Student: The target is a DUF538 family protein from Pentapetalae: MSSQETKTDQREGAEIYNGGGTICKQKANEILSTMNLPKGLLPLDNMTEIGYNKSTGYVWIKIKNKITHKFKAIGQNVSYDSEVTAFVENRRMRKLSGVKSRELFLWVTIADIAINDQDPTKITFATSTGLSRTFPVTAFEEE

The starting design is an 82-residue minibinder: SIRKRLIKRLAEFFKKNEDMFSQYVDPDEFEDFGDFMAQLLLGKKNGTLSGAEQAAYDEYKLVFGDLFDDIYDEFEDFIREQ

In silico complex, binder last:
Amino acid sequence: MSSQETKTDQREGAEIYNGGGTICKQKANEILSTMNLPKGLLPLDNMTEIGYNKSTGYVWIKIKNKITHKFKAIGQNVSYDSEVTAFVENRRMRKLSGVKSRELFLWVTIADIAINDQDPTKITFATSTGLSRTFPVTAFEEE
Amino acid sequence: SIRKRLIKRLAEFFKKNEDMFSQYVDPDEFEDFGDFMAQLLLGKKNGTLSGAEQAAYDEYKLVFGDLFDDIYDEFEDFIREQ
């Protein structure tokens, strides 16, 4: 008897794609575009699986190895664990898991990414500790 | 010097507890991180932290949580041994 409906419930009924990295990346880009988020937020090669629950917005992404990506436009290093999860909605990722930003030697979990409603040229990253940084959206567009 | 010995002590503490600290700090940076942490801890003790240093100290305390207490205890043990 299951006692809880956590991540398992969020994956029930989800579309699952695990037929190769190209298909996974195309699906990730589709989700981001549909939600008006820049594709550069998920600069992930070698995805092995992506799942998407359209009814809840829950996404999970599996990658072969943890990676670190430098966003040169803002001088920030961001790491992506072998599994990344979030709830995606229009202009926002919330309850993000598996993504960390580098702050003065520390890797700090990013919990929320949102485009500013009043100024859609700006995107704000909030850590699990409540600190936030705001950047131009253009820093996260494909090069 | 006392500062150099503190840096070494903290770097060794991080390496000894690598499975916990590597979640936050790359292991090949433990000495440089130890240097910066020594700067913060000594500055806090001496009341000489700049605004930016105080912000970093507070962020580290928040991010590390209970693990920060372990760092601070190692620092206090070091000071007592001097």

Where do they meet?

Tutor: The site comprises target strand residues K100, R102, E103, L106, W107, V108 and L131, and loop residues L104, F105 and T129. Binder helix 2 lies against the target's F105 and L106, while helix 3 covers L106, V108, T129 and L131. Helix 1 and the following loop make polar contacts with the target's K100, R102 and W107. All structures and binding outcomes here are computational estimates, and none has been measured.

Student: Call the best design so far the parent. What does the binder edit F64L do in helix 3?

Tutor: Predicted affinity increases, and this design becomes the parent. Both side chains touch target L106, but with leucine, binder Y60 gains a hydrogen bond to the backbone of target F105. The smaller residue may let its neighbours settle more favorably.

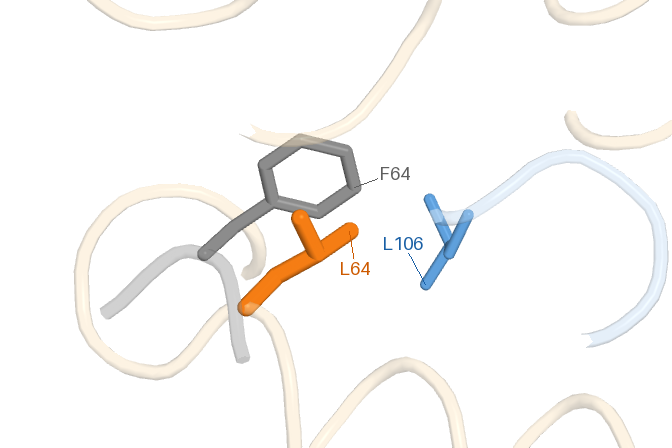
F64L beside target L106, with the old side chain gray, the new one orange and the target blue. Here and below, any dashes link polar atoms that lie close in one sampled model; the text goes by what most predictions agree on, which may be fewer bonds.

Student: What about Y60L, a turn earlier?

Tutor: Predicted affinity holds about level, so the parent stays. Tyrosine touches target L106 and hydrogen-bonds to the backbone of E103 and F105. Leucine loses those bonds but keeps L106, and both it and binder E59 now touch target L104, which may compensate.

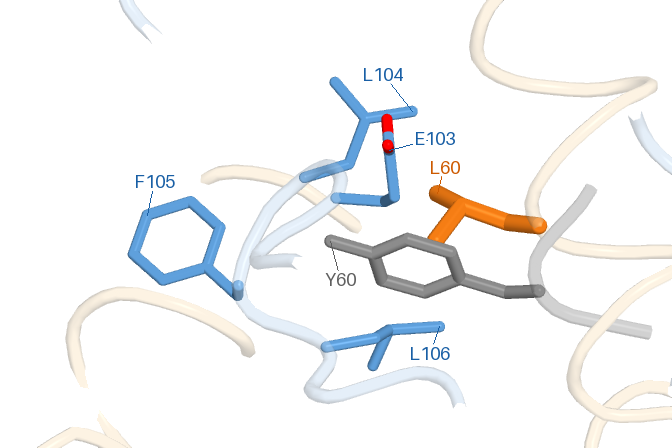
Y60L with target E103, L104, F105 and L106.

Student: And V25A, in the loop after helix 1?

Tutor: It decreases predicted affinity. Valine only grazes target F105 and L106, yet with alanine the binder cannot be placed reliably. Such light contact hardly explains that; perhaps valine supports the loop's shape.

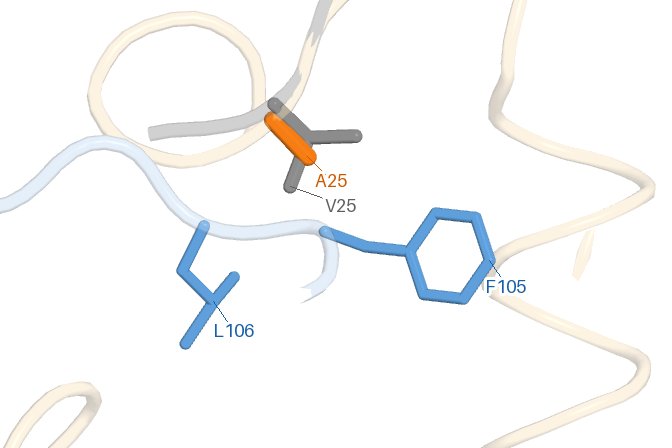
V25A near target F105 and L106.

Student: How does L64V fare?

Tutor: Predicted affinity decreases. Leucine rests against target L106, whereas valine yields no dependable arrangement. Since leucine also beats phenylalanine, fit seems to matter, and valine may be too short or less suited to a helix.

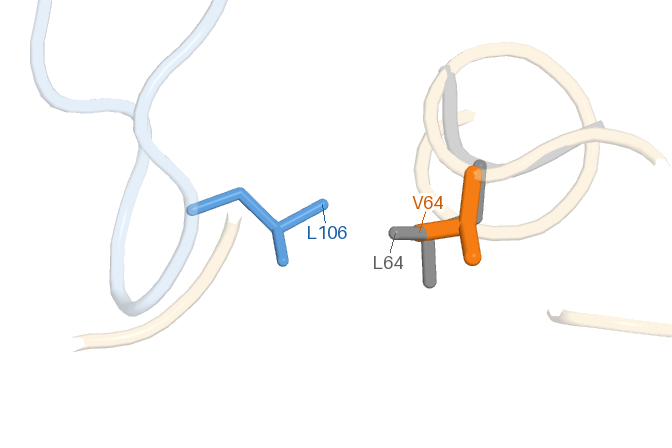
L64V beside target L106.

Student: What happens with R5K in helix 1?

Tutor: There is little change in predicted affinity, and R5 stays. Neither residue makes lasting contact with the target, and both are positively charged.

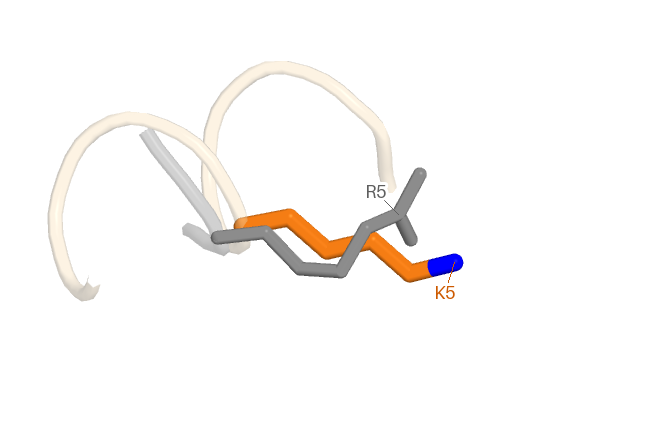
R5K, with no target residue close enough to draw.

Student: And L62N in helix 3?

Tutor: This design shows a decrease in predicted affinity. Leucine lies against target T129 and L131, while asparagine leaves the binder's placement uncertain. A short polar side chain probably covers that patch poorly.

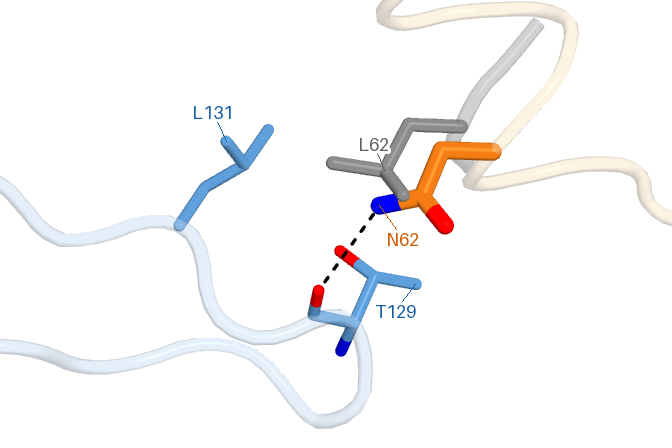
L62N with target T129 and L131.

Student: What does L62E do?

Tutor: Predicted affinity decreases against the parent here too. Leucine's contacts with target T129 and L131 give way to an uncertain complex. A carboxylate may be costly to hold beside nonpolar L131.

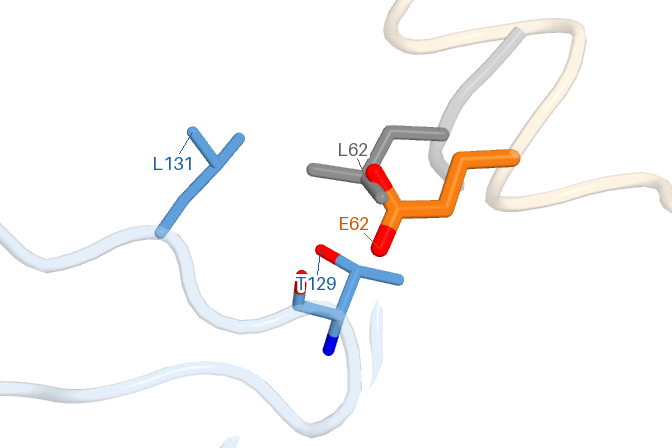
L62E with target T129 and L131.

Student: How about Y24M in helix 1?

Tutor: Predicted affinity is essentially unchanged, so Y24 remains. Both residues form a backbone-to-backbone hydrogen bond with target W107, which presumably has no need of the tyrosine ring.

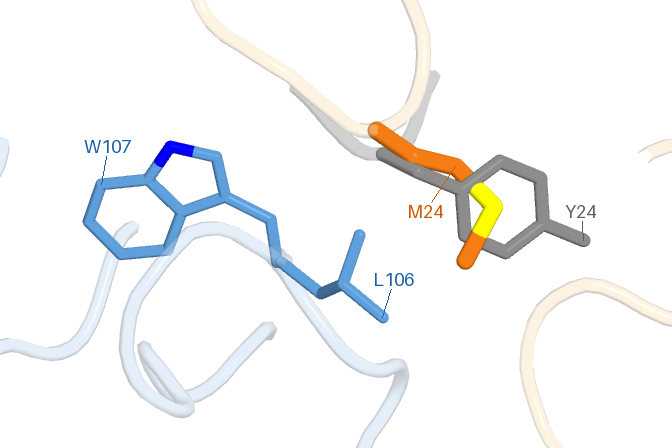
Y24M beside target L106 and W107.

Student: And L62G?

Tutor: The edit decreases predicted affinity. Glycine removes the side chain that meets target T129 and L131, and no convincing bound structure emerges. Its flexibility may also loosen the helix.

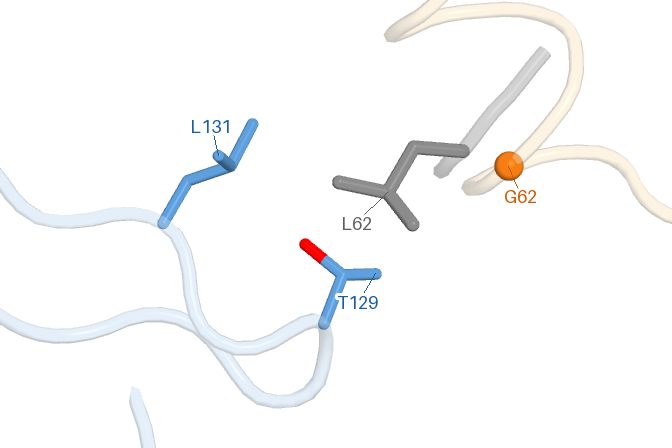
L62G with target T129 and L131.

Student: What comes of D26P in the loop?

Tutor: Predicted affinity stays about the same, and the parent is kept. Aspartate forms a salt bridge with target R102 and a hydrogen bond to W107. Proline simply leans on W107, and binder D32 loses contact with target F105. Nonpolar contact may offset those losses.

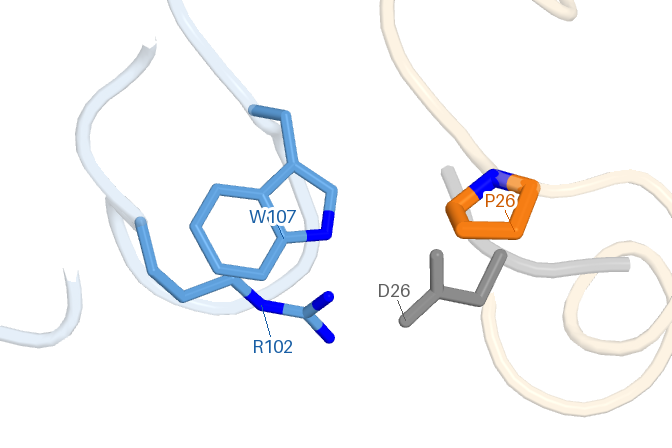
D26P near target R102 and W107.

Student: What about L62K?

Tutor: Predicted affinity hardly moves, and L62 is retained. Lysine only brushes target T129, where leucine meets both T129 and L131, so the contacts don't explain the tolerance. Its long, helix-friendly hydrocarbon stem may replace leucine better than asparagine, glutamate or glycine can.

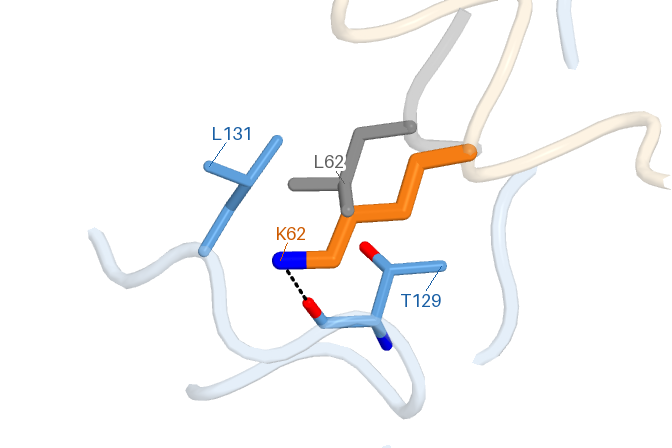
L62K with target T129 and L131.

Student: And D26E?

Tutor: The design roughly matches the parent in predicted affinity and is not carried forward. Glutamate keeps the hydrogen bond to target W107 but loses the salt bridge to R102. As with proline, that bridge appears dispensable.

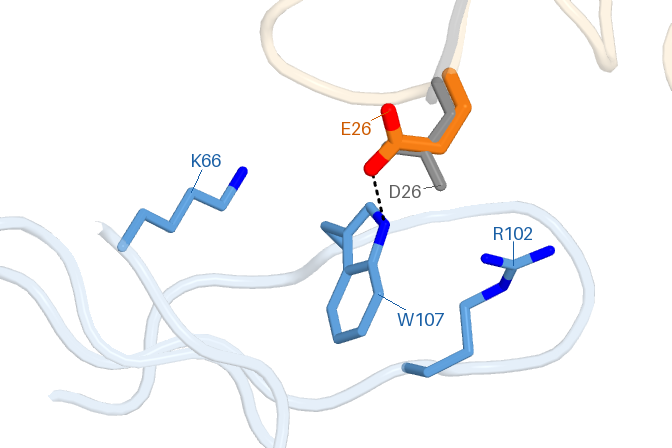
D26E with target K66, R102 and W107.

Student: How does V63I do in helix 3?

Tutor: It leaves predicted affinity about level, so valine stays. Both residues touch target L106 and V108. Isoleucine's extra carbon also reaches L131, without evident benefit.

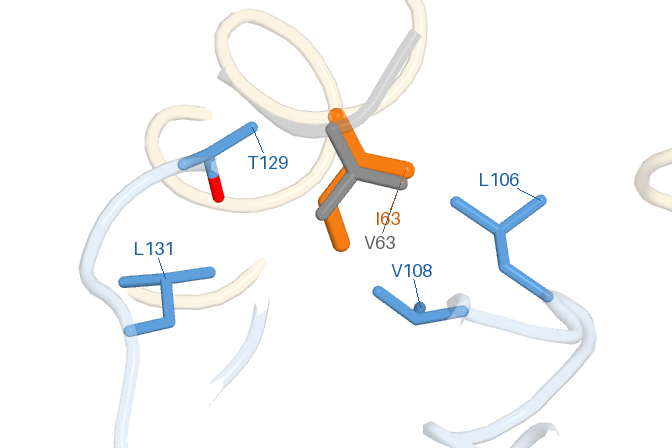
V63I among target L106, V108, T129 and L131.

Student: What does F33E do in helix 2?

Tutor: Predicted affinity decreases sharply. Phenylalanine nestles against target F105 and L106, and with glutamate the binder has no reliable placement. The likely cost is exchanging a large nonpolar surface for a charge that prefers water.

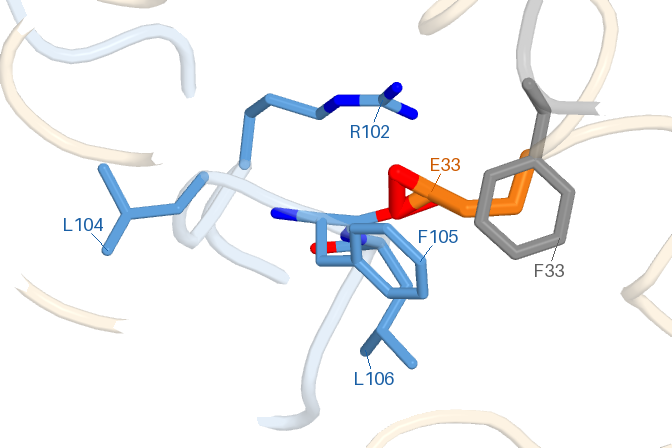
F33E with target R102, L104, F105 and L106.

Student: What does F36E do in the same helix?

Tutor: Predicted affinity increases greatly, and the new parent carries F64L and F36E. Phenylalanine touches target L104 and F105, while glutamate keeps only F105. Elsewhere, binder E29 gains contact with target F105, and binder A56 and E59 with target L104. Binder Q23 loses its backbone hydrogen bond to target K100, and D26 its bridge to target R102. Removing the ring may let the target loop sit more comfortably, though the contacts don't fully explain so large a gain.

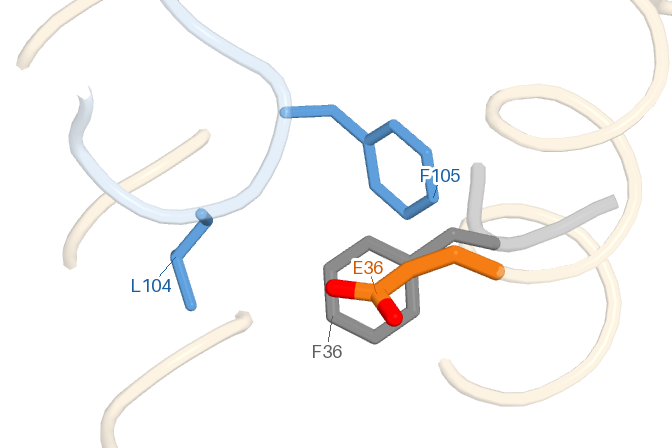
F36E beside target L104 and F105.

Student: And F33Y on this parent?

Tutor: A large decrease in predicted affinity follows. Phenylalanine's contacts with target F105 and L106 give way to a complex that cannot be modelled with confidence. Tyrosine adds only a hydroxyl, so together with F33E this suggests a snug spot that rejects polar groups.

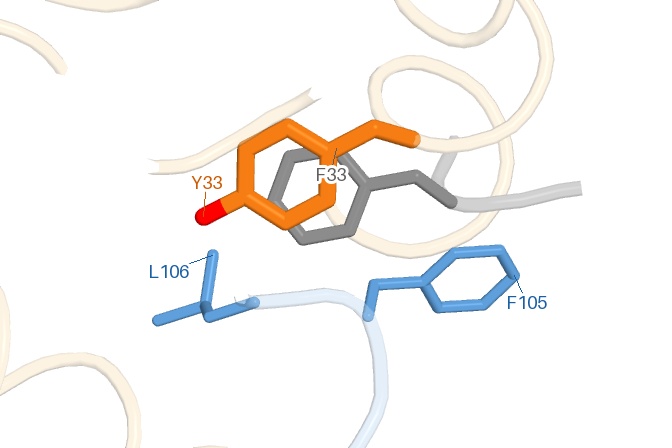
F33Y beside target F105 and L106.

Student: What about V63Q?

Tutor: Predicted affinity decreases. In this parent, valine touches target L106, V108 and L131. Glutamine keeps L106 and V108 but loses L131, and binder A56 parts from target L104. An amide probably suits this nonpolar surface less than valine or isoleucine does.

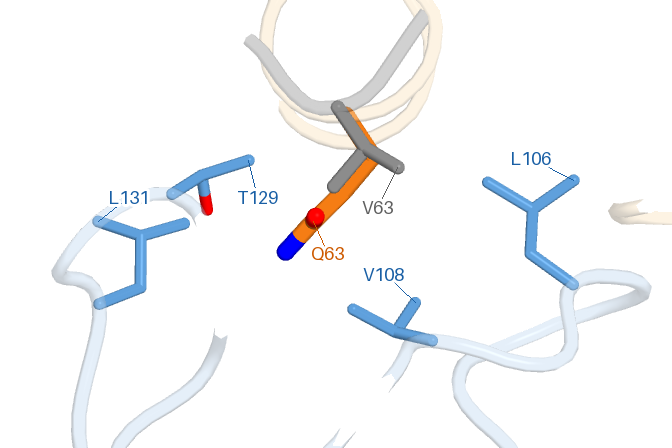
V63Q among target L106, V108, T129 and L131.

Student: How does E59F fare in helix 3?

Tutor: It increases predicted affinity and joins the parent. Glutamate touches target L104 and L131 but sits near the similarly negative E103. Phenylalanine spreads across target E103, L104, L106, V108 and L131. The binder's Q23 hydrogen bond and D26 salt bridge return, while A56 loses target L104. Relief of repulsion and broader nonpolar contact may both contribute.

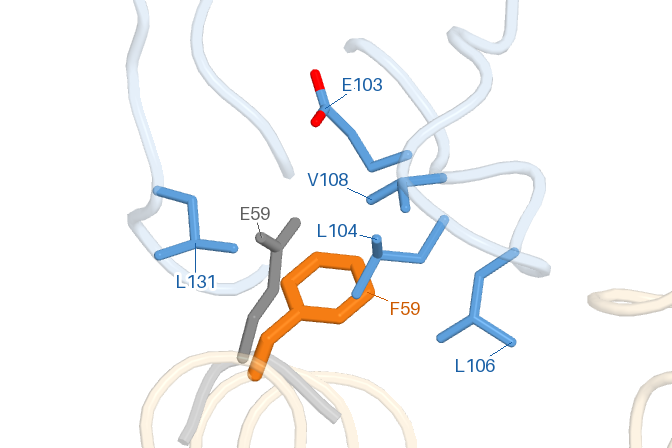
E59F with target E103, L104, L106, V108 and L131.

Student: Which design ranks highest overall?

Tutor: The one combining F36E, E59F and F64L, with a confidently modelled interface and far higher predicted affinity than the start: SIRKRLIKRLAEFFKKNEDMFSQYVDPDEFEDFGDEMAQLLLGKKNGTLSGAEQAAYDFYKLVLGDLFDDIYDEFEDFIREQ

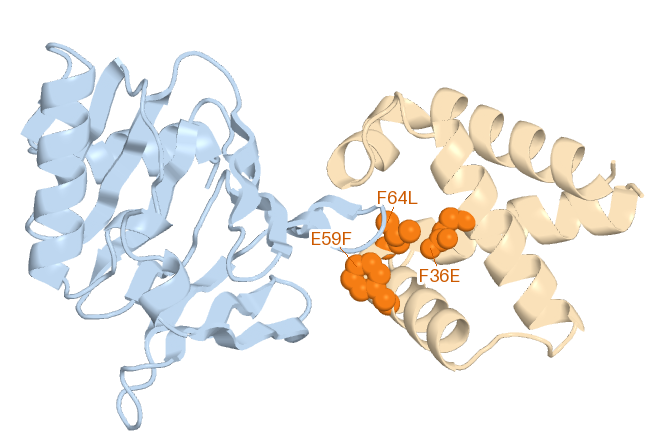
The final complex, with the target pale blue, the binder pale orange and the side chains from F36E, E59F and F64L as orange spheres.

Student: What does this target want from a binder?

Tutor: The predictions favor nonpolar cover over the target's L104, F105, L106, V108 and L131. On the binder, that means phenylalanine at 33 and 59, leucine at 64, valine or isoleucine at 63, and tyrosine or leucine at 60. Position 62 suits leucine and tolerates lysine. More hydrophobic bulk is not always favored, since glutamate far outranks phenylalanine at 36.

At the polar edge, binder Q23 and Y24 make backbone hydrogen bonds to target K100 and W107, and binder D26 and E29 pair with target R102, though 24 and 26 accept substitutes. The predictions argue against glutamate or tyrosine at 33, a negative charge at 59, glutamine at 63, alanine at 25, valine or phenylalanine at 64, and asparagine, glutamate or glycine at 62.